A binder for this site must cover exposed hydrophobic side chains while also accommodating the bare loop backbone, lysines and glutamate around them. The site belongs to an HMA domain-containing protein from Bacteroidota, and the binder is a helical miniprotein of 87 residues.

Target sequence: MQTKQFQFKTNLNCGNCVSKVQNELDNAPNIQEWSVDTDNPEKILTVTADENAQETIETIVKSKGFLIEII

Starting binder: SRRAFLRELDRILGEAEREAIRVDPEEEERIRLVMATGRDLALDLAGEDASPAELRRALRELRDFVRSAIDFLRPSAARRRERAARQ

Backbone model:
Amino acid sequence: MQTKQFQFKTNLNCGNCVSKVQNELDNAPNIQEWSVDTDNPEKILTVTADENAQETIETIVKSKGFLIEII
Amino acid sequence: SRRAFLRELDRILGEAEREAIRVDPEEEERIRLVMATGRDLALDLAGEDASPAELRRALRELRDFVRSAIDFLRPSAARRRERAARQ
């Protein structure tokens, strides 16, 4: 399985914000790892996932009421 | 007080929602979902037994949340306006 690292600009601006997406990101079978740097003004979500996972990641984040844009 | 907190929470969200819709009218439904998420986050921080300091923190974080959302939307709306102007 080919994986790649994605980076997204988000509005996940706090730890509680991150917790809202955590279960769905953790449970997605095509996502290997993820992290958010909440100290950075850009709120970059970094995801290691299958090369075709971009839409899955974006759908998860949007469905939880957050904003996301691939870098 | 908690009553004052809830009034201010509603004020912040209402003003932010109207501003976000002005910035990006095409995303109105998504903006409503984002504001509902902001409400839930603030209420989670301000639990039923929240101290005055915890209430103030929850409002501060809500303001940061809504400002972040509007700042996210502004560049996307600008690109959309440029496309519309060409038509």
């Amino acid at each position: 399985m080919q994986t790649k690292q994605f980076q997204f600009k988000t509005n996940l601006n706090c730890g509680n914000c991150v917790s809202k997406v955590q279960n769905e990101l953790d449970n997605a079978p095509n996502i290997q790892e993820w992290s958010v740097d909440t100290d950075n003004p850009e709120k970059i979500l970094t995801v290691t996932a299958d090369e075709n996972a971009q839409e899955t990641i974006e759908t998860i984040v949007k469905s939880k009421g957050f904003l996301i844009e691939i870098i | 007080s908690r009553r004052a907190f809830l009034r201010e929470l509603d004020r912040i969200l209402g003003e932010a929602e109207r501003e976000a819709i002005r910035v990006d009218p095409e995303e109105e439904e998504r903006i409503r979902l984002v504001m509902a998420t902001g409400r839930d986050l603030a209420l989670d921080l301000a639990g039923e037994d929240a101290s005055p300091a915890e209430l103030r923190r929850a409002l501060r974080e809500l303001r940061d949340f809504v400002r972040s959302a509007i700042d996210f939307l502004r560049p996307s709306a600008a690109r959309r306006r440029e496309r519309a102007a060409r038509q």

Every structure and binding effect here is a prediction model's presumably sensible estimate, and none has been measured. Each mutant carries substitutions in the binder and is compared with the baseline, the best design up to that point.

Q: Binder Thr37, on helix 2, hydrogen-bonds to the target's Lys64 backbone and touches Gly65 and Phe66. Binder Phe72, on helix 3, lies against target Lys9, Thr10, Leu67, Ile68 and Glu69. What do Thr37Gln and Phe72Asn do?

A: They are expected to hurt greatly, and the baseline stays. The mutant cannot be placed reliably on the target. Small, polar asparagine probably covers the strands poorly, though the longer glutamine may share the blame.

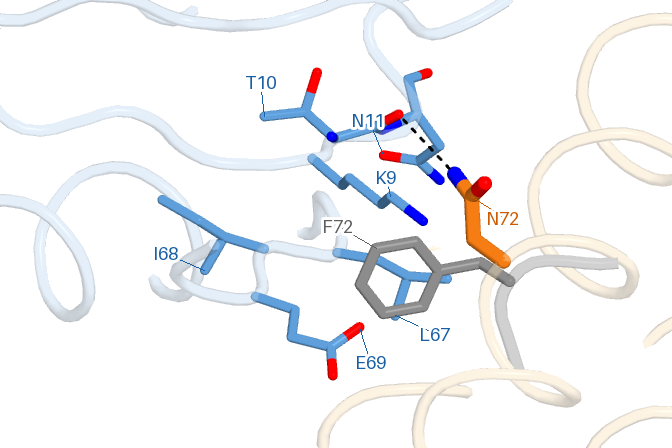
Phe72Asn near target Lys9, Leu67 and Glu69, with the old side chain gray, the new one orange and target residues blue. Throughout, dashed lines are the polar contacts of just the one model drawn; only those that persist from model to model count as bonds in the text.

Q: On helix 2, Arg30 touches target Lys62 and hydrogen-bonds to the Phe66 backbone, while Leu41 meets target Asn16, Cys17, Lys20 and Phe66. How do Arg30Lys and Leu41Met fare?

A: This mutant comes out behind in the prediction, with no dependable bound arrangement. Charge and hydrophobicity are preserved, so side-chain shape or hydrogen-bonding geometry may matter at either position.

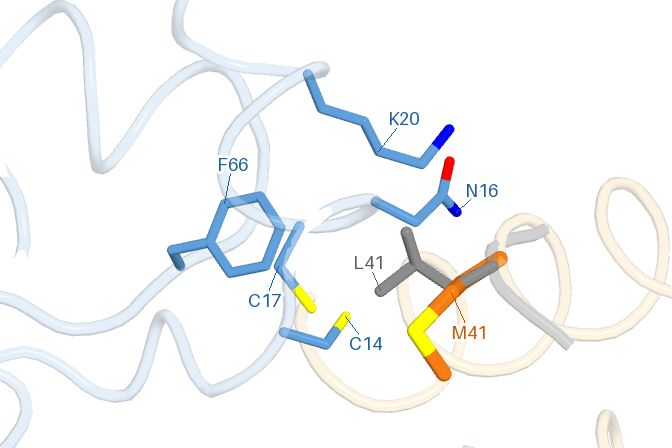
Leu41Met beside target Asn16, Cys17, Lys20 and Phe66.

Q: Also on helix 2, Leu33 rests on target Gly65, and Val34 on target Leu67. What follows from Leu33Ala and Val34Ser?

A: The pair is predicted to boost binding and joins the baseline. Ala33 only grazes target Gly65, while Ser34 hydrogen-bonds to that glycine's backbone. Less bulk against the loop, the new bond, or both could account for the gain.

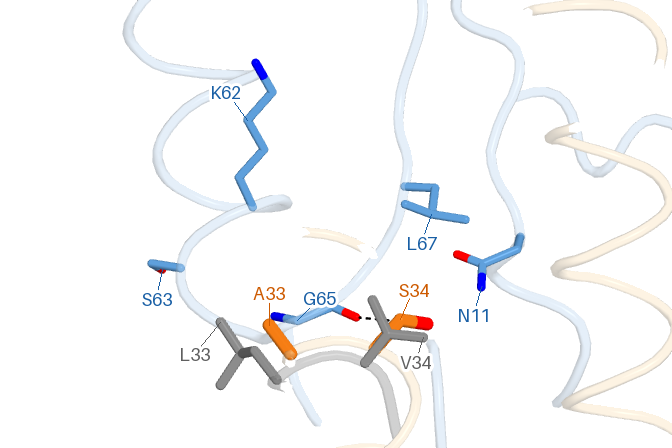
Leu33Ala and Val34Ser near target Gly65 and Leu67.

Q: Ala33 grazes target Gly65, and Leu41 spans target Asn16, Cys17, Lys20 and Phe66. On helix 3, Ser68 touches target Asn13, and Arg86 has no lasting contact. What about Ala33Leu, Leu41Ile, Ser68Asn and Arg86Leu?

A: Together they are expected to hurt. Leu33 rests on target Gly65 again, Asn68 keeps target Asn13, and Leu86 stays uninvolved. Ile41 loses target Asn16 and Cys17, and binder Phe72 loses Glu69. Isoleucine branches closer to the backbone than leucine, which may limit its reach.

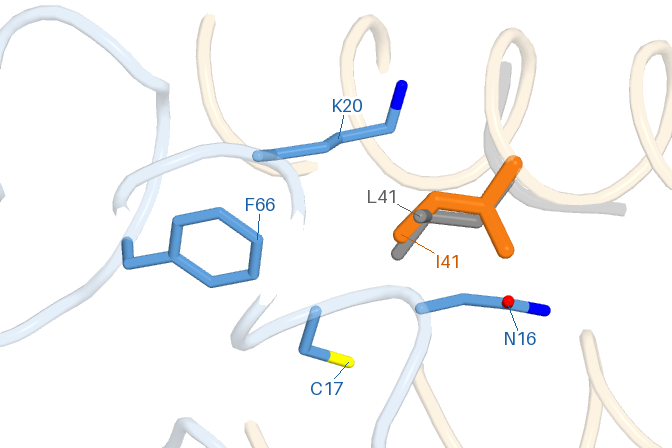
Leu41Ile beside target Asn16, Cys17, Lys20 and Phe66.

Q: Arg30 engages target Lys62 and Phe66, Ala36 on helix 2 has no regular partner, and Leu41 and Ser68 sit as before. How do Arg30Gln, Ala36Pro, Leu41Ile and Ser68Asn compare?

A: The prediction puts them behind. Gln30 hydrogen-bonds to the backbone of target Lys62 and Phe66, and Asn68 keeps target Asn13, but Ile41 retains only target Lys20. Binder Ser34 now touches Gly65 without its hydrogen bond. Pro36 makes no contact, yet may distort the helix and compound the thinner packing.

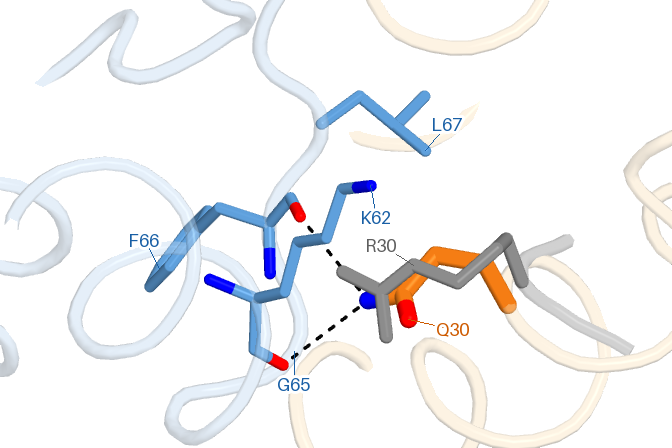
Arg30Gln next to target Lys62 and Phe66.

Q: Phe72 covers the target's strands. Farther along helix 3, Arg79 forms a salt bridge with target Glu69, close to the like-charged Lys9. What is the effect of Phe72His and Arg79Tyr?

A: They are predicted to diminish binding sharply, and no trustworthy complex emerges. Histidine is smaller and more polar than phenylalanine, and tyrosine cannot form the salt bridge, so either may contribute.

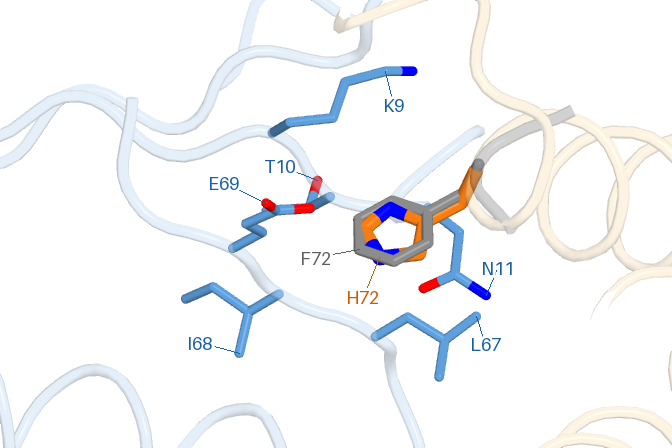
Phe72His among target Lys9, Thr10, Leu67 and Glu69.

Q: Asp44, on helix 2, forms a salt bridge with target Lys20, and Phe72 lies on the strands. Where do Asp44Thr and Phe72Tyr land?

A: Far behind in the prediction, with the binder's placement uncertain. Threonine gives up the charge pairing, and tyrosine's hydroxyl may lack room or a partner.

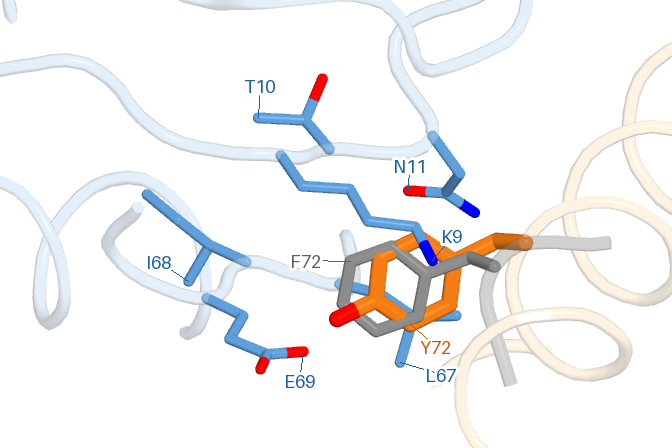
Phe72Tyr among target Lys9, Thr10, Leu67 and Glu69.

Q: Arg30 touches target Lys62 and bonds to the Phe66 backbone, while Asp44 pairs with target Lys20. What happens with Arg30Leu and Asp44Ala?

A: These substitutions are expected to hurt. Leu30 leans on target Lys62 and Leu67 without the hydrogen bond, and Ala44 has no partner. Binder Leu41 also loses target Cys17 and Phe66, and binder Phe65 loses Cys17, suggesting that one or both polar links help seat the hydrophobic residues.

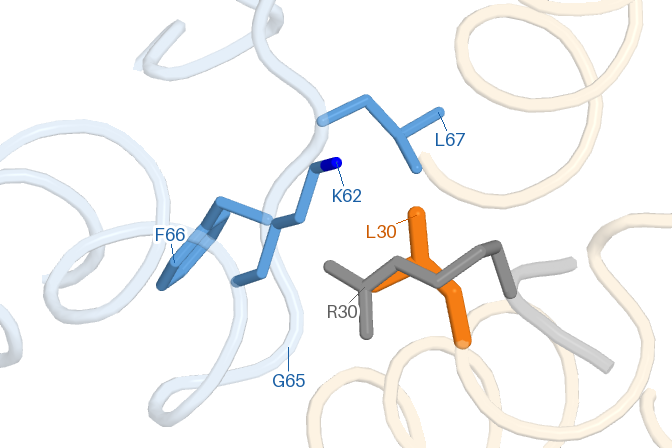
Arg30Leu near target Lys62, Phe66 and Leu67.

Q: Thr37 bonds to the target's Lys64 backbone, and Arg79 pairs with target Glu69. How does a mutant with Thr37Asn and Arg79Gln do?

A: Binding is predicted to diminish greatly, and the binder finds no reliable position. Both replacements can hydrogen-bond, but asparagine may not reproduce threonine's fit against the loop, and glutamine lacks arginine's charge.

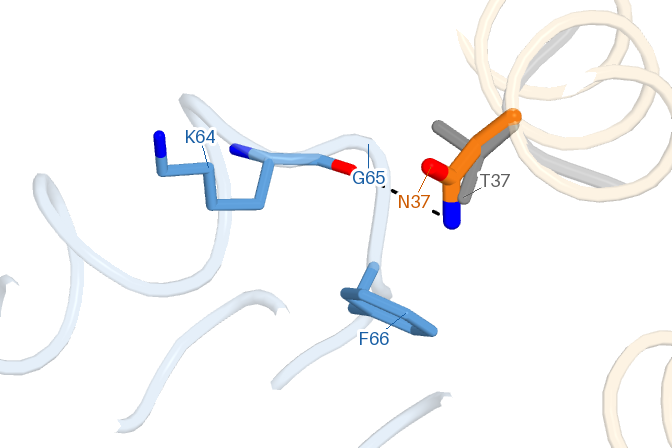
Thr37Asn against target Lys64, Gly65 and Phe66.

Q: Leu41 reaches target Asn16, Cys17, Lys20 and Phe66, and Phe72 covers the strands. What do Leu41Val and Phe72Tyr bring?

A: The mutant comes out far behind in the prediction, without a convincing complex. Valine may be too short for its patch. Tyrosine at 72 has now fared badly with two different companions, which casts suspicion on its hydroxyl without isolating it.

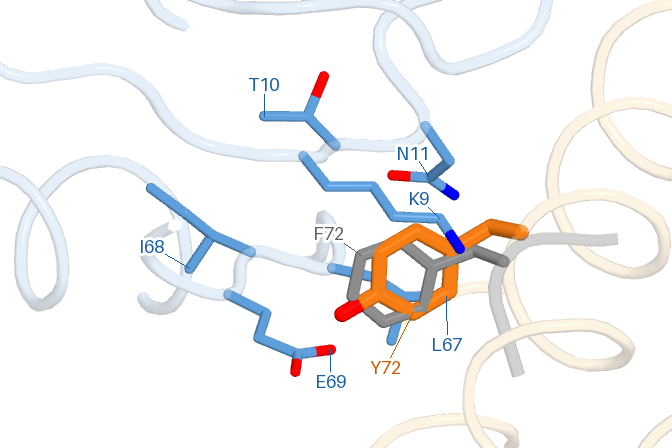
Phe72Tyr beside target Lys9, Asn11, Leu67 and Ile68.

Q: With Arg30 bonded to the target's Phe66 backbone and Phe72 on the strands, what comes of Arg30Phe and Phe72Leu?

A: They are expected to hurt badly, leaving the binding geometry unresolved. A phenylalanine side chain cannot supply the hydrogen bond at 30, and leucine at 72 lacks the broad, flat face that probably suits the strands.

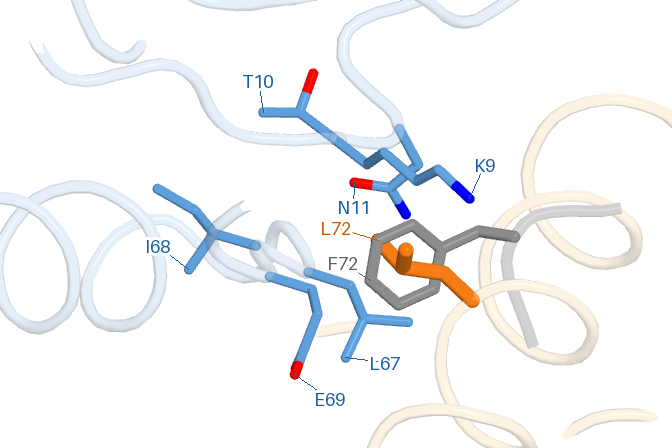
Phe72Leu near target Lys9, Thr10, Leu67 and Glu69.

Q: Ser34 hydrogen-bonds to the target's Gly65 backbone, and Ser76, on helix 3, to target Glu69. What about Ser34Val and Ser76Tyr?

A: This mutant comes out ahead in the prediction and becomes the baseline. Val34 nestles against target Phe66 and Leu67, and Tyr76 lies along target Glu69. Added packing plausibly outweighs the lost hydrogen bonds, for which water competes. Valine's return also hints that Leu33Ala drove the earlier gain.

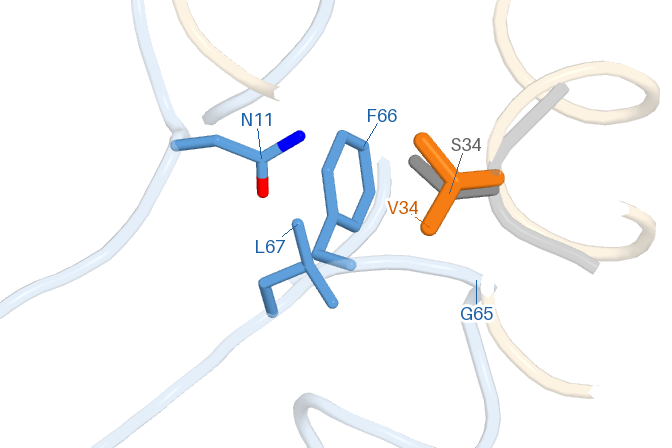
Ser34Val beside target Gly65, Phe66 and Leu67.

Q: Val34 now touches target Phe66 and Leu67, and Ser68 meets target Asn13. How do Val34Ser and Ser68His fare?

A: They are predicted to diminish binding. Ser34 and Arg30 regain hydrogen bonds to the backbone of target Gly65 and Phe66, respectively, and His68 touches target Asn13 and Lys43. These added contacts do not explain the result, though losing valine's hydrophobic packing might.

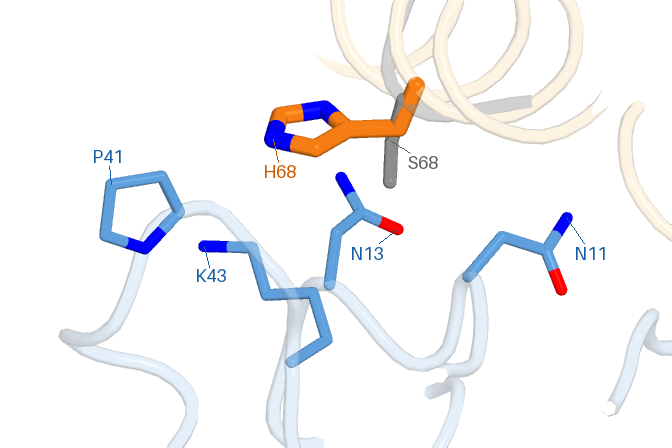
Ser68His near target Asn13 and Lys43.

Q: Asp44 pairs with target Lys20. On helix 3, Asp64 brushes target Asn13, Ala69 brushes target Asn11 and Leu67, and Phe72 covers the strands. What do Asp44Lys, Asp64Leu, Ala69Glu and Phe72Met do?

A: The set is expected to hurt severely, and its contacts cannot be assigned with confidence. Possible causes include repulsion between Lys44 and target Lys20, a charge crowded beside target Leu67, and the missing ring at 72.

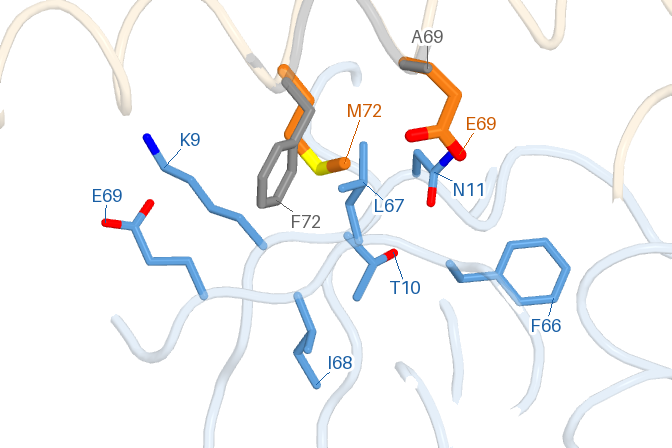
Phe72Met and Ala69Glu, overlaid on the baseline's pose, near target Lys9, Asn11 and Leu67.

Q: Thr37 bonds to the target's Lys64 backbone. On helix 3, Glu61 has no regular partner, Phe65 meets target Asn13, Cys17 and Phe66, and Ala69 skims target Asn11 and Leu67. Where do Thr37Asn, Glu61Phe, Phe65Leu and Ala69Gly lead?

A: In the prediction this mutant falls far behind, with no well-defined complex. Asparagine at 37 is again suspect, but leucine also offers less surface than phenylalanine, and glycine tends to loosen helices.

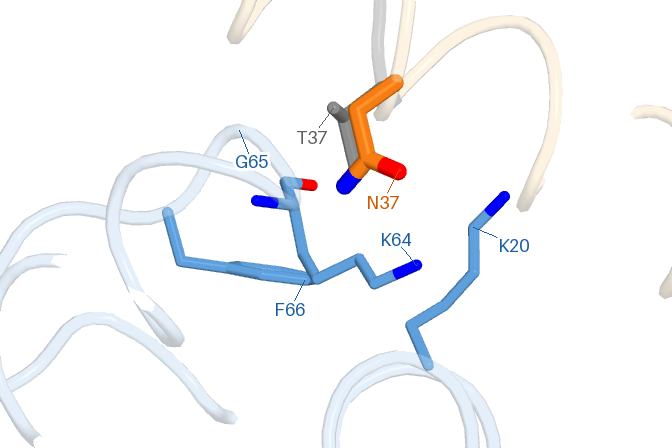
Thr37Asn near target Lys20, Lys64, Gly65 and Phe66.

Q: Arg30 now rests against target Lys62, with their positive charges close. Asp10 and Gly14 on helix 1 and Leu55 on helix 3 have no lasting target contact. What results from Asp10Glu, Gly14Asp, Arg30Gln and Leu55Ser?

A: They are expected to help, and all enter the baseline. Gln30 still touches target Lys62 and hydrogen-bonds to the backbone of both Lys62 and Phe66. A neutral amide probably satisfies the backbone while avoiding repulsion. The other new residues stay off the interface, although they could act through the fold.

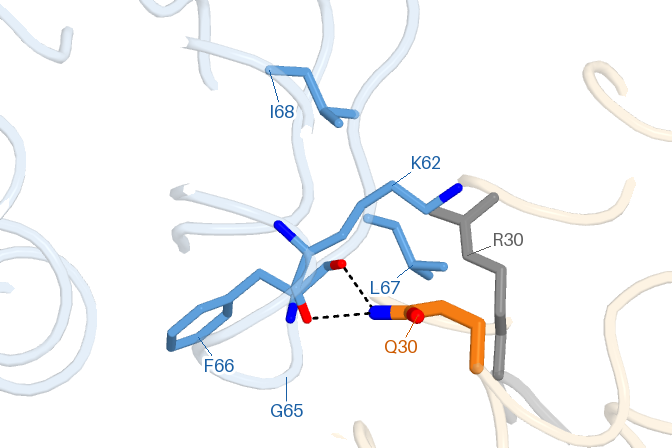
Arg30Gln beside target Lys62, Gly65 and Phe66.

Q: Phe72 spans target Lys9, Thr10, Leu67, Ile68 and Glu69, and its neighbour Leu73 touches target Leu67. How do Phe72Leu and Leu73Lys compare?

A: They are predicted to diminish binding greatly. Leu72 touches target Lys9, Thr10, Asn11 and Leu67 but misses Ile68 and Glu69, while Lys73 still meets target Leu67. Binder Val34 gains target Gly65, Ser68 loses target Asn13, and Arg79 is no longer near target Lys9. Reduced strand coverage and a charge beside a hydrophobic patch are plausible causes.

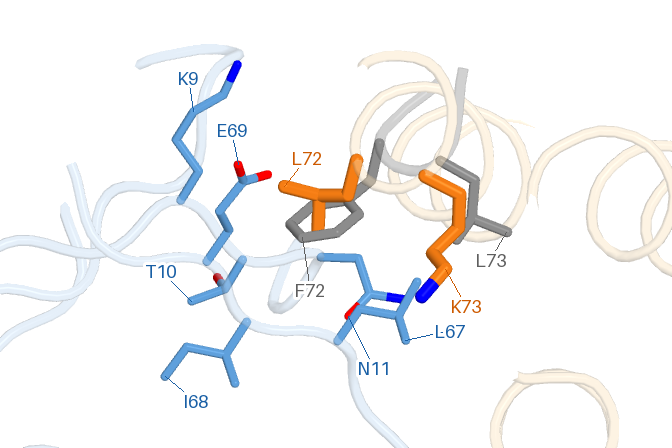
Phe72Leu and Leu73Lys among target Lys9, Asn11, Leu67 and Glu69.

The best design overall carries Asp10Glu, Gly14Asp, Arg30Gln, Leu33Ala, Leu55Ser and Ser76Tyr, with position 34 back at valine. It comes out far ahead of the start in the prediction, and its interface is modelled with confidence.

Final binder: SRRAFLRELERILDEAEREAIRVDPEEEEQIRAVMATGRDLALDLAGEDASPAESRRALRELRDFVRSAIDFLRPYAARRRERAARQ

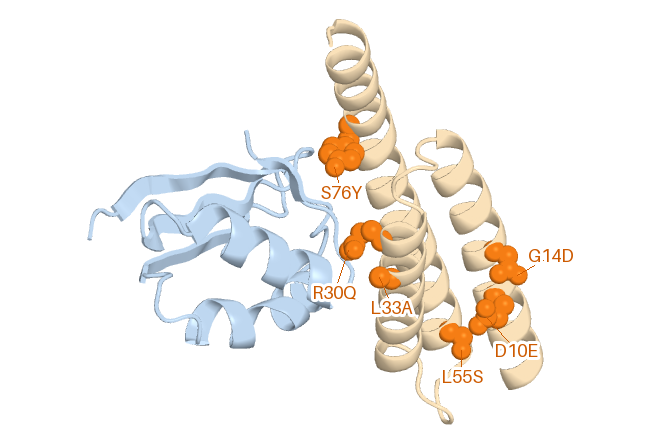
The whole final complex, with the target pale blue, the binder pale orange and side chains that differ from the start as orange spheres.

Because substitutions always come in groups, the preferences at single positions are inferences. The predictions favor hydrophobic cover from two binder helices: Phe72 across the target's strands, Val34 and Leu73 on target Leu67, Phe65 on target Cys17 and Phe66, and Leu41 against target Asn16, Cys17 and Lys20. Along the target's backbone from Lys62 to Phe66, they favor neutral hydrogen-bonding side chains, Gln30 and Thr37, with a small alanine at 33. Target Glu69 appears well served by packing from Tyr76 and a salt bridge from Arg79. Binder Asp44 seems worth keeping, although its salt bridge is not among the final contacts.

The predictions most consistently disfavor replacing Phe72, since every mutant that does so falls far behind, even with another aromatic or hydrophobic residue. They also argue against amides at 37, substitutes for leucine at 41, new charges beside target Leu67, and proline or glycine within the contacting helices.